# DUF1508 minibinder: substitution log

The target is a DUF1508 domain-containing protein from a Sphingobacteriales bacterium, possibly one domain of a longer chain.

Target sequence: MPIYRIVFANNTIVSCEEDTQNRPLNTDVYYEKDGQGRLMFAYIKAETFVEAVVMASDLMEQAAKSASLPSKERT

The binder is an 80-residue minibinder with three helices.

Starting design: PSMAELLRMAQIPIKIMKGYPNLKESDEPEIVDEAVEETMRQFAEQGIHDLSEAEIREILREMFKEVFEIMMRQKRAANQ

Co-folded model of the target and the binder:
């Protein structure tokens, strides 16, 4: 299953590209936040580009709800 | 279209669906049509007029149906 690298800026998805290294993920989504608590990037398992974008949008909503929680929050 | 443009277009139906408080599968035709019209409006604002509207609308409709289906699948999984 392809892995997409998602880059965020200003609560906006600014890029989504297939990761050619095919690194394994232990979850469908891995993400990191910067020092301001904003999403910086994510790796998402998805069959298509569109699916990856939808999952990234959902991740932003979940991160906004969890703003008071530490990064690497499990579902 | 560039990957940046595809990324922007895919987010249109996502934003529209956020405006539906009780999103149902029966809402798909309205949401897809709304997303297609908004996309065509944005193209017109950018001065993009030299492409076949009928072909563009059909391509957009197929993509936006996929966005809708993926979001509904994820919402059902989250509610279980």
């Amino acid at each position: 299953m392809p892995i997409y690298r998602i880059v965020f800026a200003n609560n906006t998805i600014v890029s989504c590209e297939e990761d050619t290294q095919n690194r394994p993920l232990n979850t469908d989504v891995y993400y990191e936040k910067d020092g301001q608590g904003r999403l910086m990037f994510a790796y998402i398992k998805a069959e298509t580009f569109v699916e990856a974008v939808v999952m990234a949008s959902d991740l932003m909503e979940q991160a906004a709800k969890s703003a008071s929680l530490p990064s690497k929050e499990r579902t | 279209p560039s990957m940046a443009e595809l990324l922007r277009m895919a987010q249109i139906p996502i934003k529209i669906m956020k405006g539906y408080p009780n999103l149902k599968e029966s809402d798909e035709p309205e949401i897809v049509d709304e997303a297609v019209e908004e996309t065509m409006r944005q193209f017109a604002e950018q001065g993009i007029h030299d492409l076949s509207e009928a072909e563009i609308r059909e391509i957009l409709r197929e993509m936006f149906k996929e966005v809708f289906e993926i979001m509904m699948r994820q919402k059902r999984a989250a509610n279980q």

All poses and rankings here were computed from modelled complexes of the two chains; nothing was measured, and whether any of these designs really binds is unknown.

In the starting model, two binder helices lay against the target. Helix 1 crossed a target strand (T12 to C16) and the neighboring target helix (F49 to E61). Its M3 and L6 sat on the target's F49, its L7 reached I13, V14, S15, F49 and V53, and its I14 rested against V54 and S57. Helix 3 ran beside the same target helix: E66 hydrogen-bonded to T48 and touched V50, V67 also met V50, I70 covered V50, E51 and V54, and M71 met V54. Helix 2 made no listed contact. In each round below, substitutions were made in the parent sequence, meaning the best design up to that point.

1. Round 1 tested E66D, near the start of helix 3. It was predicted to leave binding about where it was, so the parent sequence kept E66. In the parent, E66 hydrogen-bonded to the target's T48 and lay against V50; D66 held neither contact steadily. Aspartate carries the same charge on a shorter side chain, which probably explains the lost reach. The flat result suggests that the E66 contacts contributed little to the prediction.

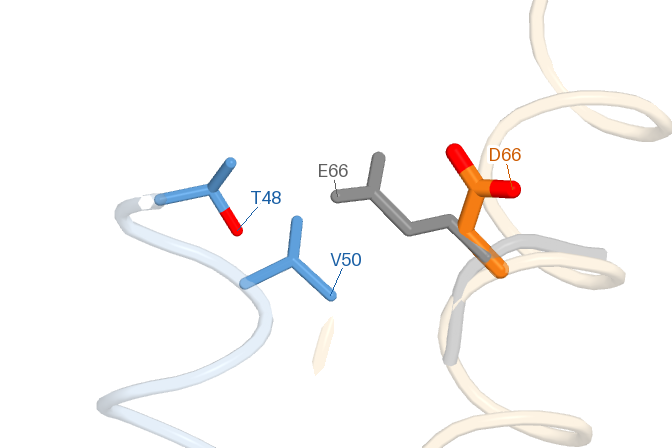
Close-up of E66D, with the old side chain in gray, the new one in orange and the target's T48 and V50 in blue. In every panel, a dashed line is a polar contact in that particular model; the discussion ignores those that don't recur across predictions.

2. Round 2 combined L7F+A10G+R73K, two substitutions on helix 1 and one on helix 3. The set was a poorer predicted binder and was dropped. In the parent sequence, L7 filled the space between the target's strand and helix, A10 lay close to V53, and R73 lay near E51. The model of the variant was too uncertain to read contacts from. Phenylalanine is bulkier than leucine and may have fitted badly, but the three changes were never separated here.

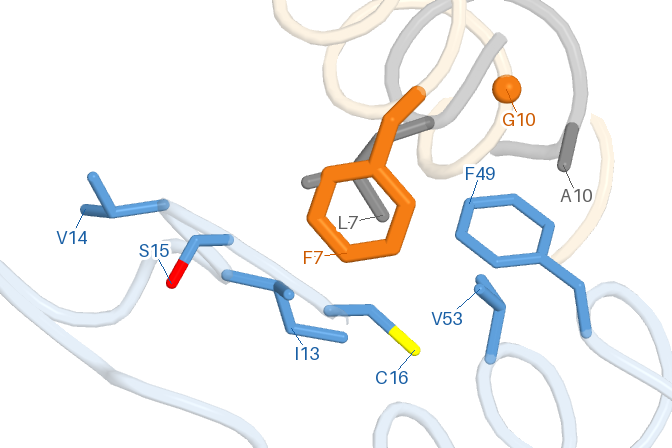
Close-up of L7F and A10G beside the target's I13, V14, S15, C16, F49 and V53.

3. Round 3 paired A10G+E66A. The calculation disfavored the pair, and neither change was kept. A10 had only a slight contact with the target's V53, while E66 had its hydrogen bond to T48 and its contact with V50. Both substitutions trim the side chain, so less surface was available to cover the target, which may have contributed. The variant's placement was not reliable enough to show which contacts survived, and the pair cannot be split.

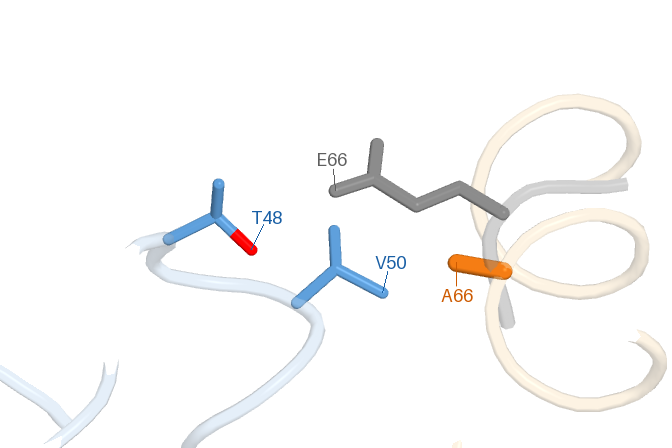
Close-up of E66A beside the target's T48 and V50.

4. Round 4 tried L7Q+I70V, one substitution on each contacting helix. By the score it was neither superior nor inferior, and the parent sequence stood. On paper the losses were considerable: Q7 kept only F49 of L7's five target neighbors, V70 kept E51 and V54 but gave up V50, and the binder's M3 and L6 both came away from F49. The contacts do not explain why the ranking held.

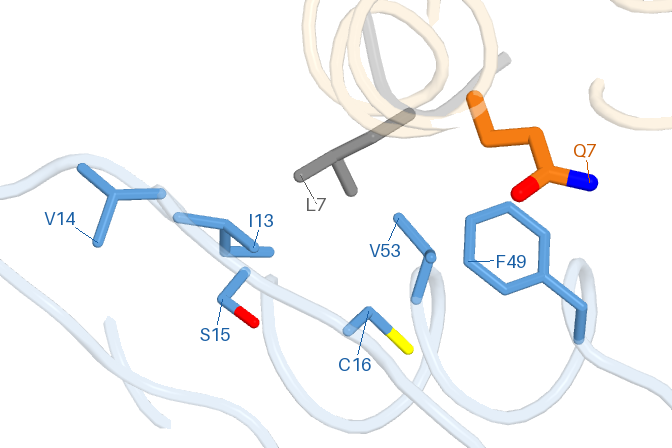
Close-up of L7Q beside the target's I13, V14, S15, C16, F49 and V53.

5. Round 5 joined E66L+Q74K, both on helix 3. The pair was predicted to boost binding, and both substitutions were carried forward. L66 gave up the hydrogen bond to the target's T48 and made only a light contact with V50. K74 settled against V54 and M55, where Q74 had been only loosely placed, and K18 on helix 1 gained a salt bridge with D58. A positive charge at position 74 probably suits this acidic stretch of the target, though the pair does not show how much each change contributed.

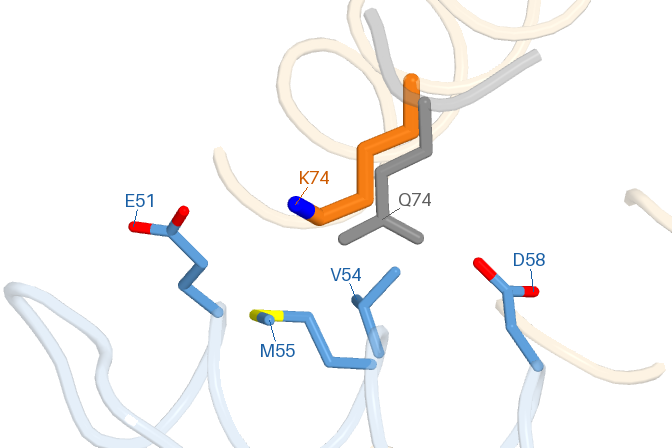
Close-up of Q74K beside the target's E51, V54, M55 and D58.

6. Round 6 tested I14Y, midway along helix 1. It was predicted to diminish binding greatly, and I14 was retained. In the parent sequence, I14 nestled against V53, V54 and S57 on the target's helix. With tyrosine there, the model no longer gave a dependable placement, so the new contacts cannot be described. The likely reason is size: a large aromatic ring replaced a compact aliphatic side chain at a closely packed position.

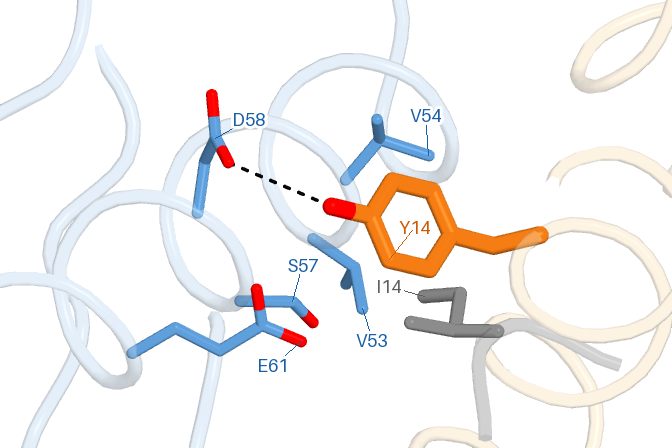
Close-up of I14Y beside the target's V53, V54, S57, D58 and E61.

7. Round 7 changed three helix 1 positions at once, L6V+L7D+Q11Y. The result was inferior by the score, and all three were discarded. D7 gained a hydrogen bond to the backbone of the target's C16 but lost I13, V14 and V53. Y11 touched T12 and I13 without the hydrogen bond that Q11 had made to the backbone of I13. V6 met F49 more firmly than L6 had, while M3 lost it. A charged side chain among mostly greasy neighbors is a plausible cost, but the set does not isolate it.

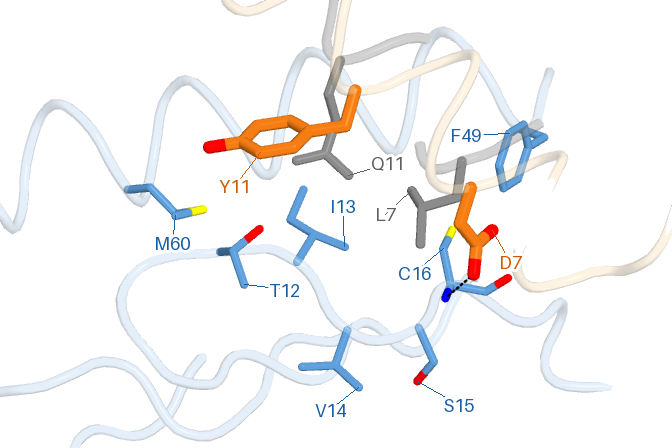
Close-up of L7D and Q11Y beside the target's T12, I13, V14, S15, C16, F49 and M60.

8. Round 8 combined M3S+A10S+I14M along helix 1. It was a much poorer predicted binder, and the parent sequence was unchanged. M3 had covered the target's F49, A10 had sat near V53, and I14 had held V53, V54 and S57. No trustworthy pose came out for the variant. Two of the changes put a polar hydroxyl where a nonpolar side chain had faced nonpolar target residues, which may have hurt, but the loss cannot be assigned to any one of the three.

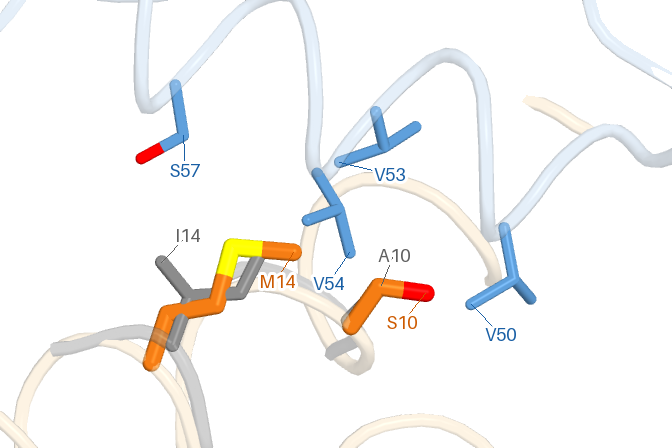
Close-up of I14M and A10S beside the target's V50, V53, V54 and S57.

9. Round 9 tested R73N on helix 3. The calculation disfavored it, and R73 stayed. In the parent sequence, R73 formed a salt bridge with the target's E51. N73 made no steady contact, and the salt bridge between the binder's K18 and the target's D58 disappeared as well. Asparagine is shorter and uncharged, so it could not replace the charge pairing with E51. Here the substitution stood alone, so the drop belongs to position 73.

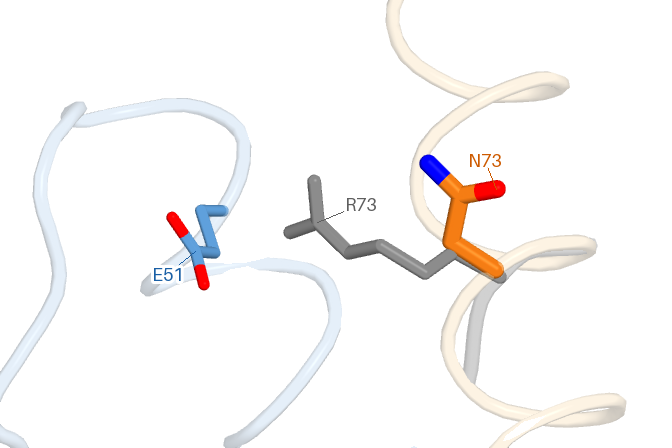
Close-up of R73N beside the target's E51.

10. Round 10 tested Q11W on helix 1. It was a far better predicted binder, and W11 entered the parent sequence. Q11 had hydrogen-bonded to the backbone of the target's I13 and rested on that residue. W11 gave up the hydrogen bond but spread over T12, I13, V53 and M60, and R8 picked up a hydrogen bond to the backbone of I13. On helix 3, L66 met V50 more firmly and V67 shifted from V50 to V54, while M71 and K74 lost V54. The broad, mostly nonpolar surface of tryptophan probably helped.

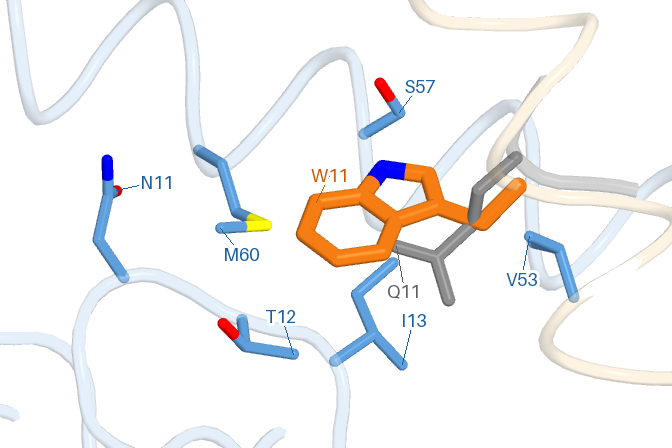
Close-up of Q11W beside the target's N11, T12, I13, V53, S57 and M60.

11. Round 11 made W11Q+E37K+V67A, which restored the original residue at position 11. The combination was favored by the calculation over the tryptophan parent, and all three changes were carried forward. Q11 recovered its hydrogen bond to the backbone of the target's I13 but lost T12, V53 and M60. A67 touched V50 and V54 only lightly, and K37, on helix 2, met nothing on the target. L7 gained C16 and A10 gained V53, while L7 lost V53 and R8 lost its hydrogen bond. These contacts do not clearly account for the gain, and the round does not show which change produced it.

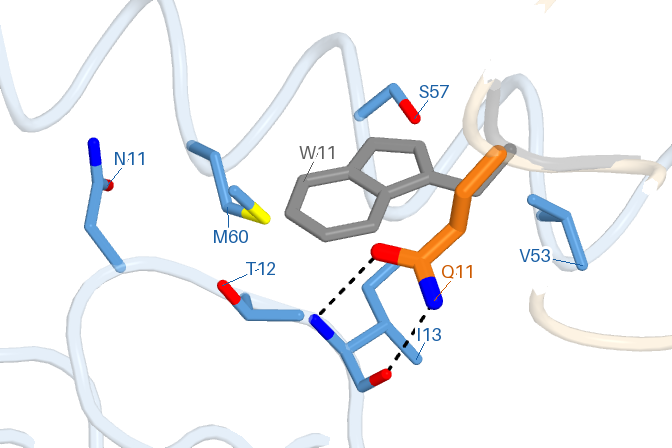
Close-up of W11Q beside the target's N11, T12, I13, V53, S57 and M60.

12. Round 12 tested L7Y on its own. It was predicted to diminish binding severely, and L7 was kept. L7 had lain against the target's I13, V14, S15, C16 and F49. Y7 still reached the four strand residues and added a hydrogen bond to the backbone of V14, but it lost F49, which L6 then contacted more firmly. The contact list alone would not predict so large a drop. Tyrosine's greater bulk and its hydroxyl group probably suit this mostly nonpolar spot poorly.

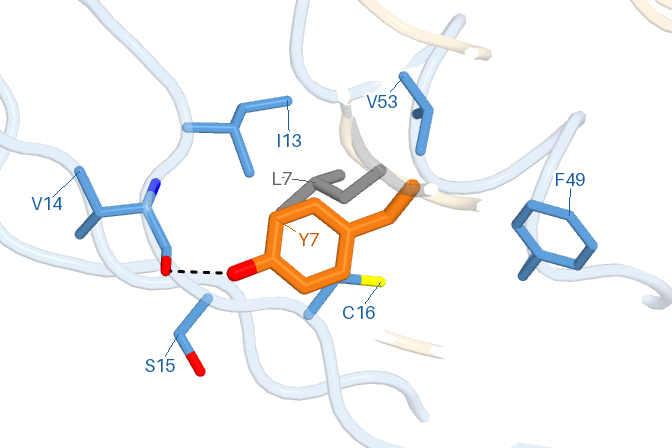
Close-up of L7Y beside the target's I13, V14, S15, C16, F49 and V53.

13. Round 13 combined R8Q+P29D+M71F, one substitution on each helix. The score barely moved, and none was adopted. Q8 lost the faint contact R8 had with the target's T12, position 29 faced no target residue before or after, and F71 held V54 just as M71 had. A10 lost its contact with V53. Both residues at position 71 are large and nonpolar, which fits the preserved contact and perhaps the level outcome.

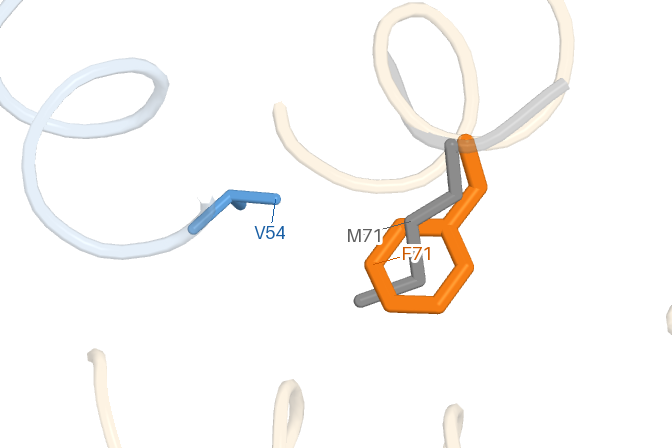
Close-up of M71F, from the set with R8Q and P29D, beside the target's V54.

14. Round 14 tested M71F alone on helix 3. It was neither a better nor a poorer predicted binder, so M71 remained. Methionine and phenylalanine both rested on the target's V54, with no other change in contacts. One sizeable nonpolar side chain seems to have served as well as the other. The single substitution makes that reading firmer than the previous round could.

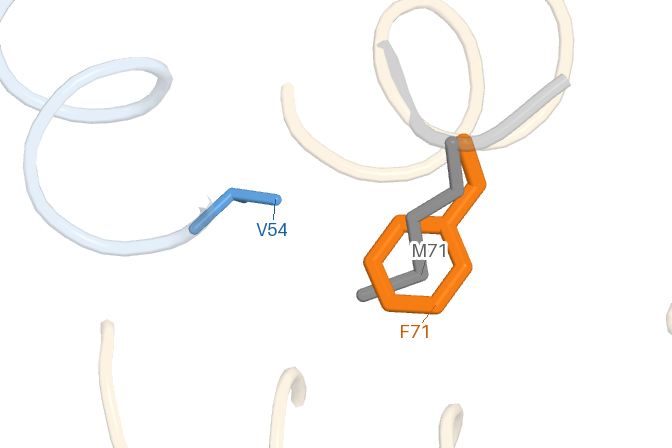
Close-up of M71F as a single substitution beside the target's V54.

15. Round 15 tested E25K on helix 2. Predicted binding was essentially unchanged, and E25 was kept. Neither the glutamate nor the lysine had a steady contact with the target. The swap reversed a charge, but away from the interface it probably had little to act on.

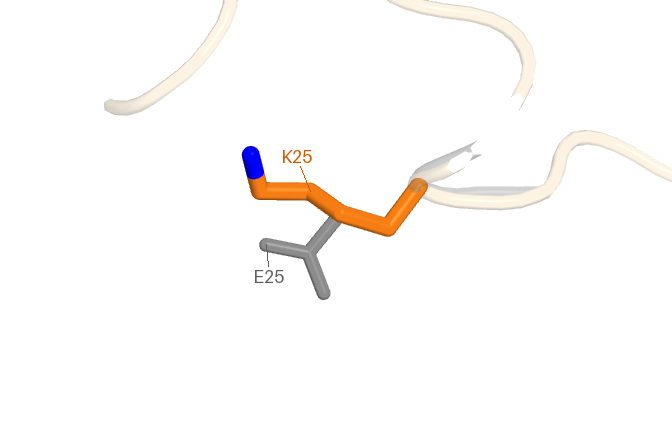
Close-up of E25K, with no target residue close enough to be drawn.

16. Round 16 tried M3L+L6S+L7Y, all near the start of helix 1. The set was far inferior by the score, and the parent sequence stood. L3 left the target's F49 for E17, S6 rested on F49, and Y7 touched I13, V14, S15 and F49 with a hydrogen bond to the backbone of V14. L7Y had brought a similarly large loss by itself, so it probably accounts for much of this one. The effects of M3L and L6S remain unknown.

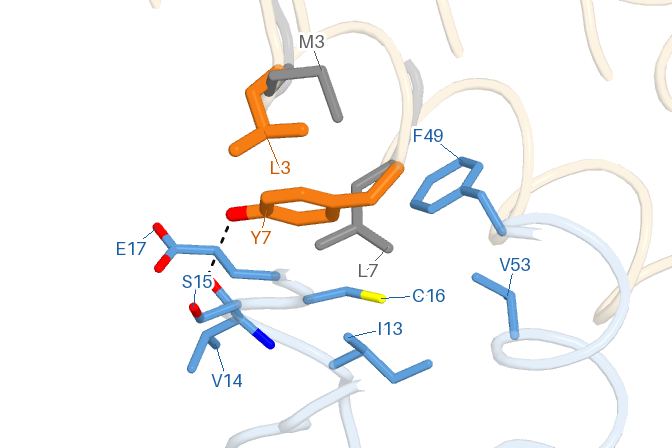
Close-up of L7Y and M3L beside the target's I13, V14, S15, C16, E17, F49 and V53.

The best design overall was the round 11 sequence, which was predicted to be a far better binder than the starting design. It differs from the start by E37K, E66L, V67A and Q74K.

Final design: PSMAELLRMAQIPIKIMKGYPNLKESDEPEIVDEAVKETMRQFAEQGIHDLSEAEIREILREMFKLAFEIMMRKKRAANQ

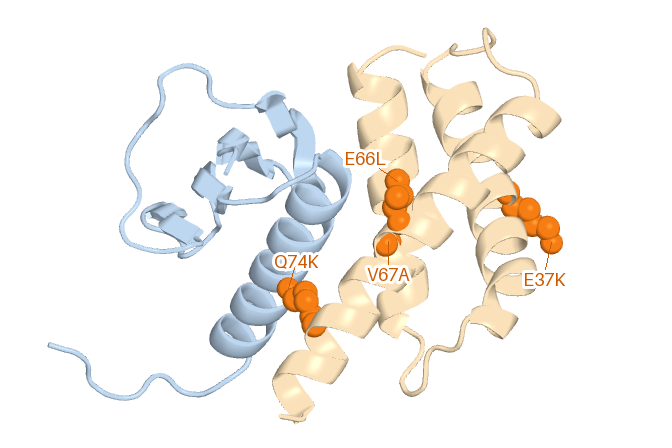
The whole final complex, with the target in pale blue, the binder in pale orange and the side chains that differ from the start as orange spheres.

What this target wants from a binder

The predictions favor a nonpolar face on helix 1, set against the target's strand and helix. Position 7 carries much of it, touching I13, V14, S15, C16 and F49. Leucine is the safe choice there: tyrosine alone was strongly disfavored, and sets containing phenylalanine or aspartate also fell, though glutamine, paired with I70V, held level. Position 14, against V53 and V54, favors isoleucine and should not be given tyrosine. M3 on F49 and A10 on V53 are best left alone, since no set that changed either one improved the prediction.

Position 11 accepts more than one solution. Tryptophan brought a large predicted gain by itself, yet glutamine, with its hydrogen bond to the backbone of I13, returned in the best design alongside other changes.

On helix 3, nonpolar side chains suit positions 70 and 71, facing V50 and V54, and methionine and phenylalanine were interchangeable at 71. Leucine at 66 arrived in a favorable pair, so its own value is unproven.

The target's acidic residues E51, D58 and E61 favor positive charge opposite them. K18 and K74 supply it in the final model, and replacing R73 with a neutral residue was costly. What to avoid is oversized or charged side chains at position 7, bulky aromatics at position 14, and loss of the basic residue at position 73. Substitutions on helix 2, away from the target, offer little that the contacts can explain.